# Fitting a nanobody to a transglutaminase-like protein

The surface our nanobody covers spans the N-terminal helix, several strands and loops, and the C-terminal tail of a transglutaminase-like domain-containing protein from Gammaproteobacteria.

Target sequence: MATGLEKKLRKIFKRVNKNFVFARDPHGENWQMPPLDYDGKQRIEDDCDGFCLACRKLLREVGIPSRLVYCEIERRGHLVVEAQGWILDNLQDKVVANTMLRNYRWLRISGYEAGDPWHEIVG

Starting nanobody: QLQLVESGGGLVQAGGSMRLSCAASGSIDDDYMGWHRQAPGKQRELVAAIISGSTYYDDSVKGRFTISRDNTKNTVYLQMNSLKVEDTAVYYCARLPPRELGKFYWGQGTQVTVSS

Computed backbone of the complex, before any changes:
Amino acid sequence: MATGLEKKLRKIFKRVNKNFVFARDPHGENWQMPPLDYDGKQRIEDDCDGFCLACRKLLREVGIPSRLVYCEIERRGHLVVEAQGWILDNLQDKVVANTMLRNYRWLRISGYEAGDPWHEIVG
Amino acid sequence: QLQLVESGGGLVQAGGSMRLSCAASGSIDDDYMGWHRQAPGKQRELVAAIISGSTYYDDSVKGRFTISRDNTKNTVYLQMNSLKVEDTAVYYCARLPPRELGKFYWGQGTQVTVSS
Repeated sequence: MATGLEKKLRKIFKRVNKNFVFARDPHGENWQMPPLDYDGKQRIEDDCDGFCLACRKLLREVGIPSRLVYCEIERRGHLVVEAQGWILDNLQDKVVANTMLRNYRWLRISGYEAGDPWHEIVG
Repeated sequence: QLQLVESGGGLVQAGGSMRLSCAASGSIDDDYMGWHRQAPGKQRELVAAIISGSTYYDDSVKGRFTISRDNTKNTVYLQMNSLKVEDTAVYYCARLPPRELGKFYWGQGTQVTVSS
């Protein structure tokens, strides 16, 4: 049975995913490291940045702490949202635990507020 | 290794109050700190969290529970008022360091039992 947190995350994920149209870069496979000072006001020009910012906005409206996570999949950069180990990811069809994404290389993680510094992920 | 030790649990009548404490063996400044609970036969769920002074509460406890921290004592508290039988659970203190993805560090848990 899903927890109260998981139910809220699923609702937000479905809402963003239903209402979001992703433009694909014609070369589709390359993504640059997010700026070291990324604060949510800058646009990351790939398929995932708008999805993540929309998720994070809705999560903040309900008071759920979240972070942005930069990762690599088969040597291509990608961005997701994390809330207490759960991942909201435009490449997945549902909210998943971070441990289910074994082909993701977790590289950098933001703080909880806009403008907070990013850190390299350890462990 | 930073350790977390919960205390303050026990038996309380419905409508009563209880305060839980979580003592950390080192600094918890600016860390995500949370209280989670696990009722019999249920999954562990987030109850309340505190991050840099901002707080989150599960809907089931809003207005009744208050999370706080005292960084000079490396301690996090959960004040629980107007307790209900459904609040019966083992309560766990949790820490999520800023550089870790979803790897919570847990205390041993403290039992809270609310009798009708």

Nothing here is measured; all structures and effects on binding are computed. Numbering is sequential along each chain, not by antibody convention. Each round alters the working design, the best so far.

## Round 1

Binder R99, in CDR3, lies against target H119 and V122 and hydrogen-bonds to the backbones of target E120 and V122. What is the net effect of R99->V on binding?

Essentially none is predicted, so arginine stays. Valine keeps these contacts except the E120 bond, which appears dispensable.

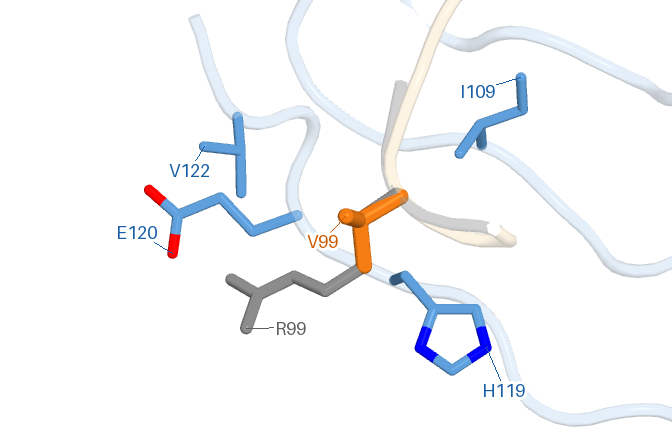
R99->V beside target H119, E120 and V122, with the old side chain gray, the new orange and target residues blue. Each close-up shows one of several predicted models, with close polar atoms joined by dashes; the text follows the consensus of the predictions, so the two can differ.

## Round 2

Would you expect R99->G, which removes the side chain resting on target H119 and V122, to help engagement?

No, predicted engagement seems unaffected, and we keep arginine. Glycine retains the backbone bond to V122, while binder P98 settles against H119. The main chain probably matters most here.

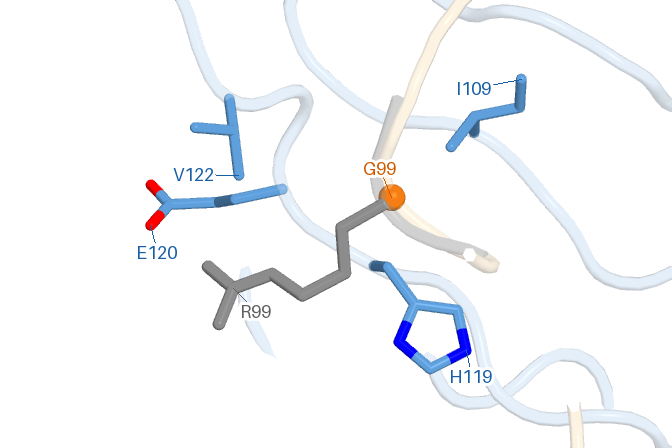
R99->G beside target H119, E120 and V122.

## Round 3

Binder R99 meets the target's tail, and binder F104 rests on target Q84. Does pairing R99->Y with F104->L cost us anything?

Yes, much predicted binding is lost, and we keep neither. Tyrosine holds the contacts valine held, but leucine hardly reaches Q84. Given the tolerance at 99, the missing phenylalanine is the likelier cause, though neither substitution is isolated.

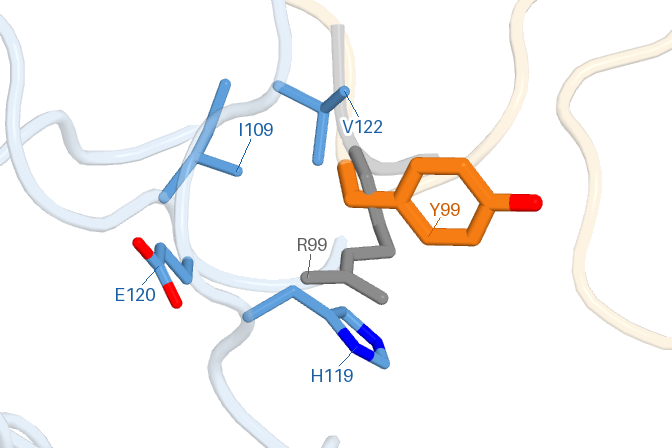
R99->Y beside target H119, E120 and V122.

## Round 4

In CDR3, P97 grazes target R67, P98 bonds to it through the backbone, and L101 nestles against target E82, N98 and W106. How would P97->L, P98->V and L101->Y change the interaction?

They would greatly weaken it, the model predicts, and are dropped. No reliable pose emerges. Losing both prolines may loosen the loop, or tyrosine may be too bulky.

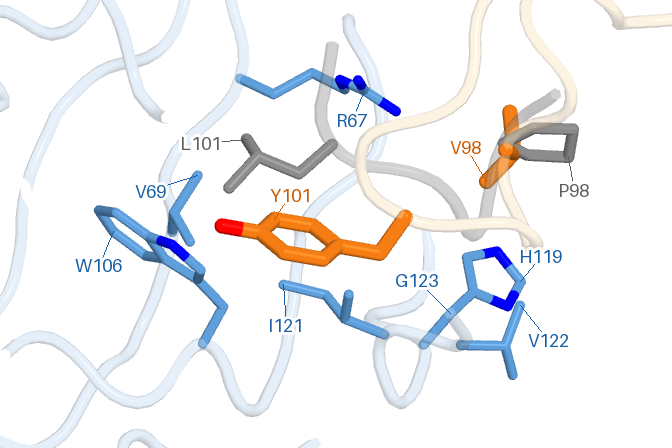
L101->Y and P98->V laid onto the earlier pose, near target R67, W106 and H119.

## Round 5

Binder E100, in CDR3, hydrogen-bonds through its backbone to target R67. Is the E100->S variant a poorer binder than the working design?

No, it is predicted to bind better, and serine is carried forward. The backbone bond persists, so the contacts don't explain the gain. Perhaps a small, neutral side chain suits the loop better.

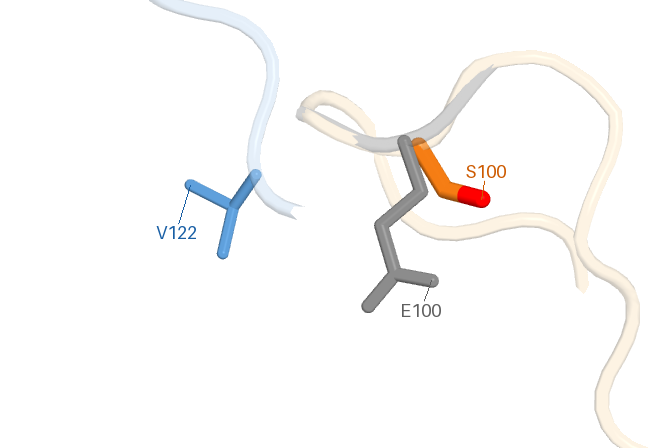
E100->S beside target V122.

## Round 6

Binder L96, early in CDR3, lightly brushes target R67, E82, Q84 and Y112. Is L96->T an upgrade?

No, it is a predicted downgrade, and leucine stays. Threonine grazes only R67, and new contacts elsewhere fail to compensate. Leucine may fill space or brace the loop in a way the smaller, polar threonine cannot.

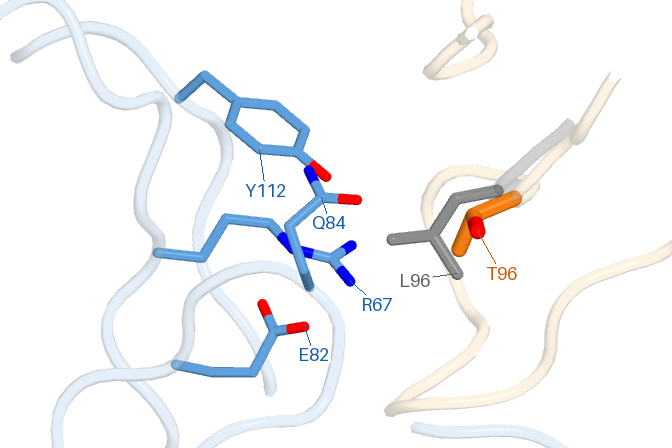
L96->T among target R67, E82, Q84 and Y112.

## Round 7

Binder Y32, in CDR1, leans on target Q84 and Y112; binder D58, in CDR2, skims target G4 and L5; binder L101 meets target E82, N98, W106 and I121. What is the net effect of Y32->E, D58->S and L101->Q?

A large net loss is predicted, with no dependable pose, and all are discarded. Making two packing residues more polar is a plausible cause, but this round cannot apportion blame.

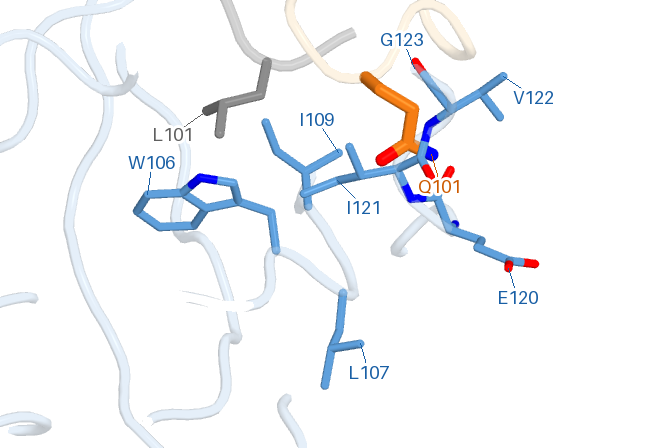
L101->Q laid onto the earlier pose, near target W106, I109 and I121.

## Round 8

Binder S54, in CDR2, scarcely reaches target E113, while binder L96 brushes target R67 and its neighbors, and binder S100 bonds to R67 through its backbone. Would you expect S54->D, L96->K and S100->R to help engagement?

No, they are expected to hinder it severely, and none is kept. The model cannot place the binder confidently. Aspartate might repel E113, and the positive side chains might repel R67.

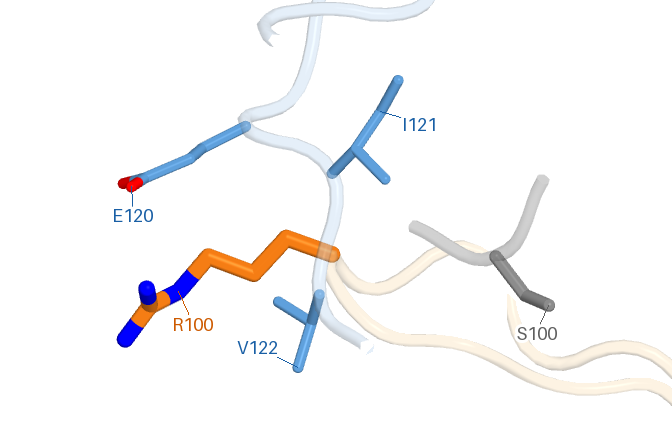
S100->R laid onto the earlier pose, near target E120, I121 and V122.

## Round 9

Binder L101 sits against target E82, N98, W106 and I121. Does L101->I cost us anything?

No, predicted binding holds, though leucine remains for now. Isoleucine trades I121 for target V69, suggesting that this largely hydrophobic patch accepts either branching pattern.

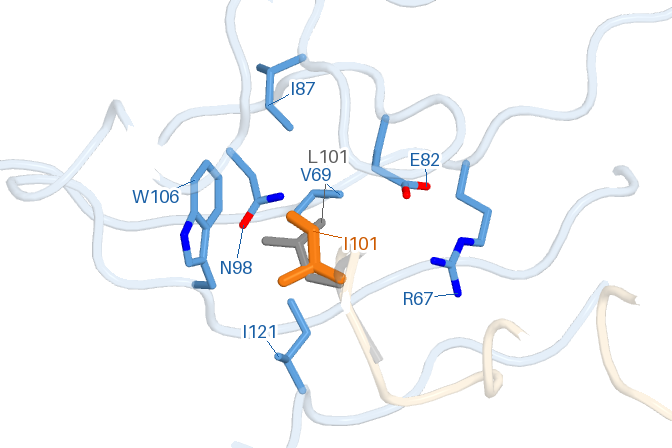
L101->I among target V69, E82, N98, W106 and I121.

## Round 10

How would L101->Q alone, at that same patch around target W106, change the interaction?

It would sharply weaken the modelled interaction, so leucine stays. No trustworthy pose remains, probably because burying an amide here costs its hydrogen bonds to water. This substitution could by itself account for round 7.

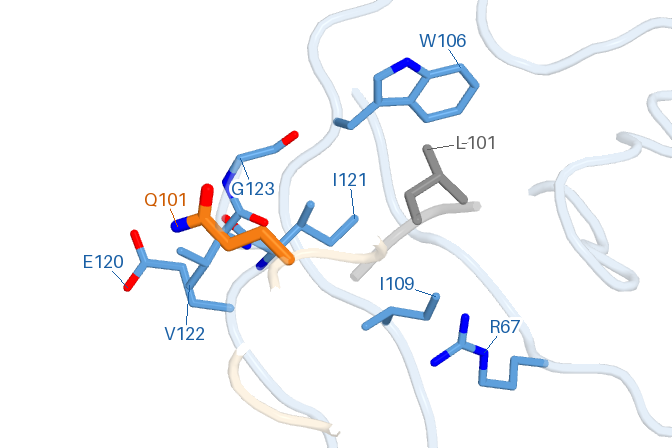
L101->Q laid onto the earlier pose, near target R67, W106 and I121.

## Round 11

Binder Y56, in CDR2, covers target G63, I64 and P65 and hydrogen-bonds to target K8. Is the Y56->I variant a poorer binder?

Yes, far poorer by prediction, and tyrosine stays. Isoleucine keeps G63 and P65 but loses I64 and the K8 bond. The site appears to favor a broad ring with a polar tip.

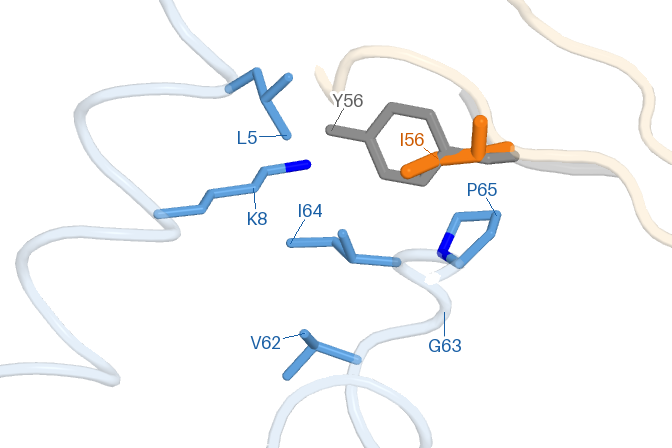
Y56->I beside target K8, G63, I64 and P65.

## Round 12

Binder I51, in CDR2, contacts target P65 and Y112; binder R99 lies along target H119 and V122; binder L101 occupies the patch around target W106. Is combining I51->V, R99->E and L101->I an upgrade?

Yes, a predicted upgrade, and all three enter the working design. Valine keeps both partners, glutamate only skims the tail, and isoleucine exchanges target E82 for V69. Binder Y32 and P98 gain packing on target P65 and H119, respectively. Since L101->I alone is neutral, the gain presumably involves the other substitutions or the combination.

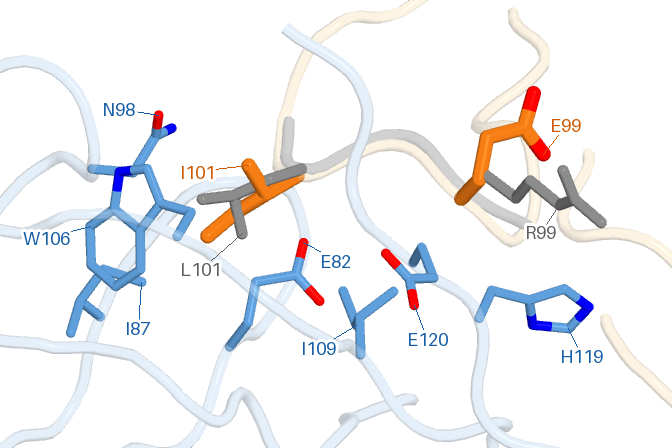
L101->I and R99->E near target N98, W106, H119 and E120.

## Round 13

Binder G53, in CDR2, has no lasting target contact, and binder E99 only skims the tail. What is the net effect of G53->S with E99->G?

No net effect is predicted, and the working design stands. Serine finds no steady partner. Glycine restores the backbone bond to target V122, while binder I101 loses target I121, changes that may offset each other.

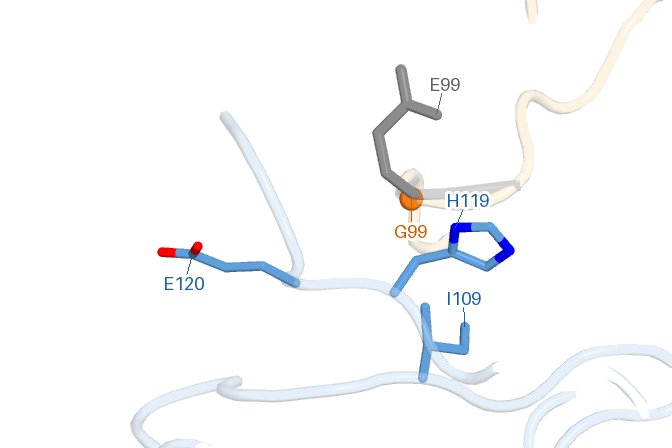
E99->G beside target I109, H119 and E120.

## Round 14

Binder G102, in CDR3, lightly touches target E82, G85 and N98, and binder F104 rests on target Q84. Would you expect G102->F with F104->V to help engagement?

No, predicted engagement suffers badly, and both are dropped. With no convincing pose, we can only infer that a ring crowds position 102 or that, as round 3 suggests, shrinking F104 is costly.

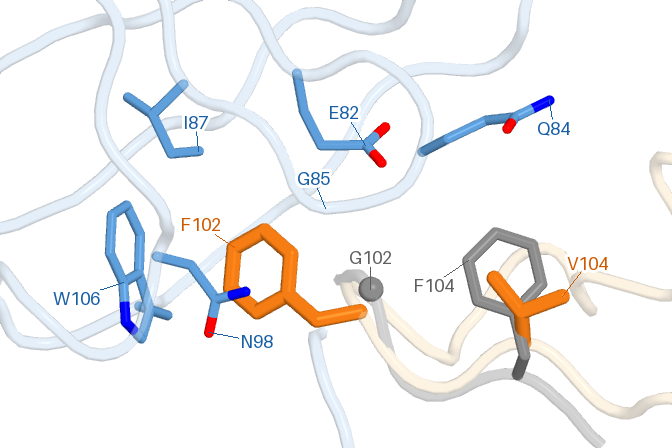
G102->F and F104->V near target E82, Q84, G85 and N98.

## Round 15

Binder Y56 now lies on target G63 and I64, still bonded to target K8. Does Y56->R cost us anything?

Yes, a great deal of predicted binding, so tyrosine stays. Arginine loses the bond and makes only glancing contact with G63 and I64. Its charge may be unwelcome near K8, but uncharged isoleucine also fares badly, pointing to the loss of tyrosine itself.

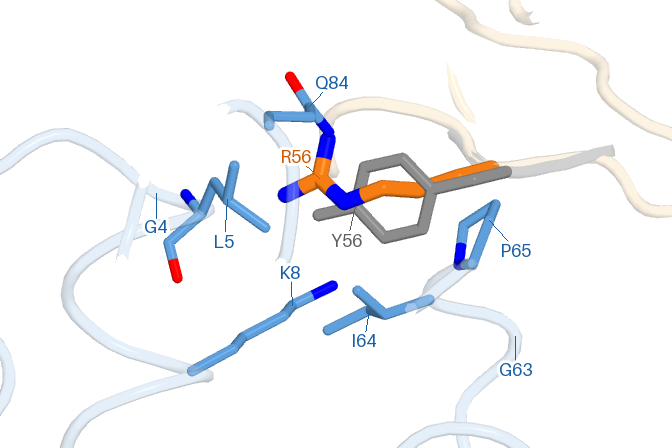
Y56->R beside target K8, G63 and I64.

## Round 16

Binder Y32 presses on target P65, Q84 and Y112, while binder G102 grazes target E82, G85 and N98. How would Y32->L with G102->S change the interaction?

They would strengthen it, by prediction, and both are carried forward. Leucine keeps P65 and Y112, and binder framework residue L46 gains target L5 and Q84. Serine fits against G85 and hydrogen-bonds to N98, plausibly filling a small gap. Either substitution, or both, could be responsible.

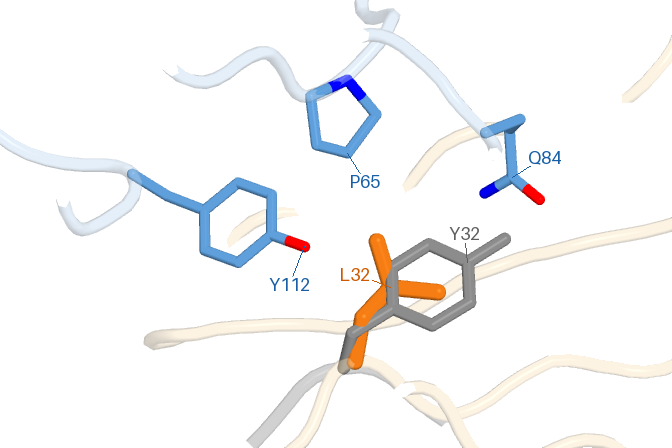
Y32->L beside target P65, Q84 and Y112.

## Round 17

Binder I101 contacts target V69, N98, W106 and I121. Is the I101->V variant a poorer binder?

No, it is computed to be about equivalent, and isoleucine stays. Valine keeps only N98 and I121, so aliphatic character seems to matter more than any particular contact.

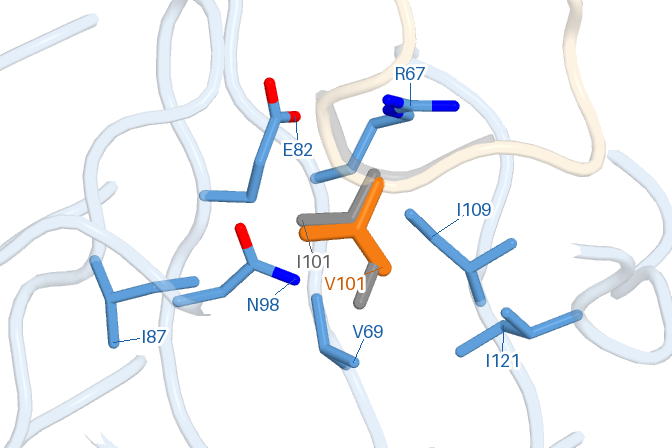
I101->V among target V69, N98 and I121.

## What this target wants

The best design is that of round 16, carrying Y32->L, I51->V, R99->E, E100->S, L101->I and G102->S. It is predicted to bind far better than the start, with a confidently modelled interface.

Final sequence: QLQLVESGGGLVQAGGSMRLSCAASGSIDDDLMGWHRQAPGKQRELVAAIVSGSTYYDDSVKGRFTISRDNTKNTVYLQMNSLKVEDTAVYYCARLPPESISKFYWGQGTQVTVSS

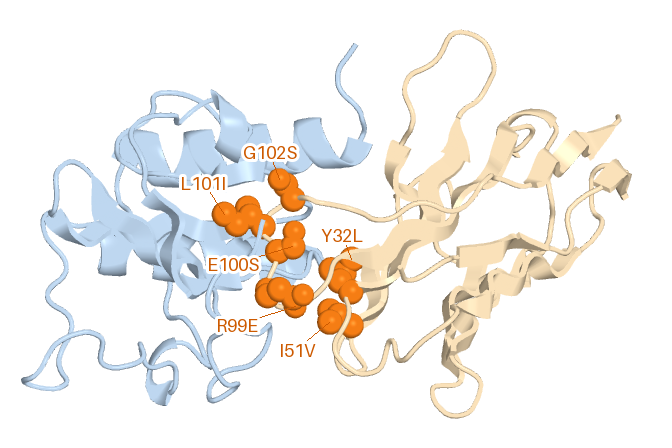
The final complex, target pale blue and binder pale orange, with side chains that differ from the start as orange spheres.

The predictions favor two binder anchors: tyrosine at 56, bridging target K8 and the G63 loop, and leucine, isoleucine or valine at 101, in the patch around target W106 and I121. They also favor leucine over threonine at 96 and serine over glutamate at 100. Evidence from combined substitutions supports, less firmly, keeping F104 and the CDR3 prolines, placing aliphatic residues at 32 and 51 against target P65 and Y112, and using serine at 102 beside target N98.

Binder positions 98 and 100 hold target R67 through their backbones, and 99, backbone-bonded to target V122 in the final design, tolerates varied side chains. The predictions argue against a polar residue such as glutamine at 101 and against replacing Y56. More tentatively, they discourage bulk at 102 and adding charges together at 54, 96 and 100.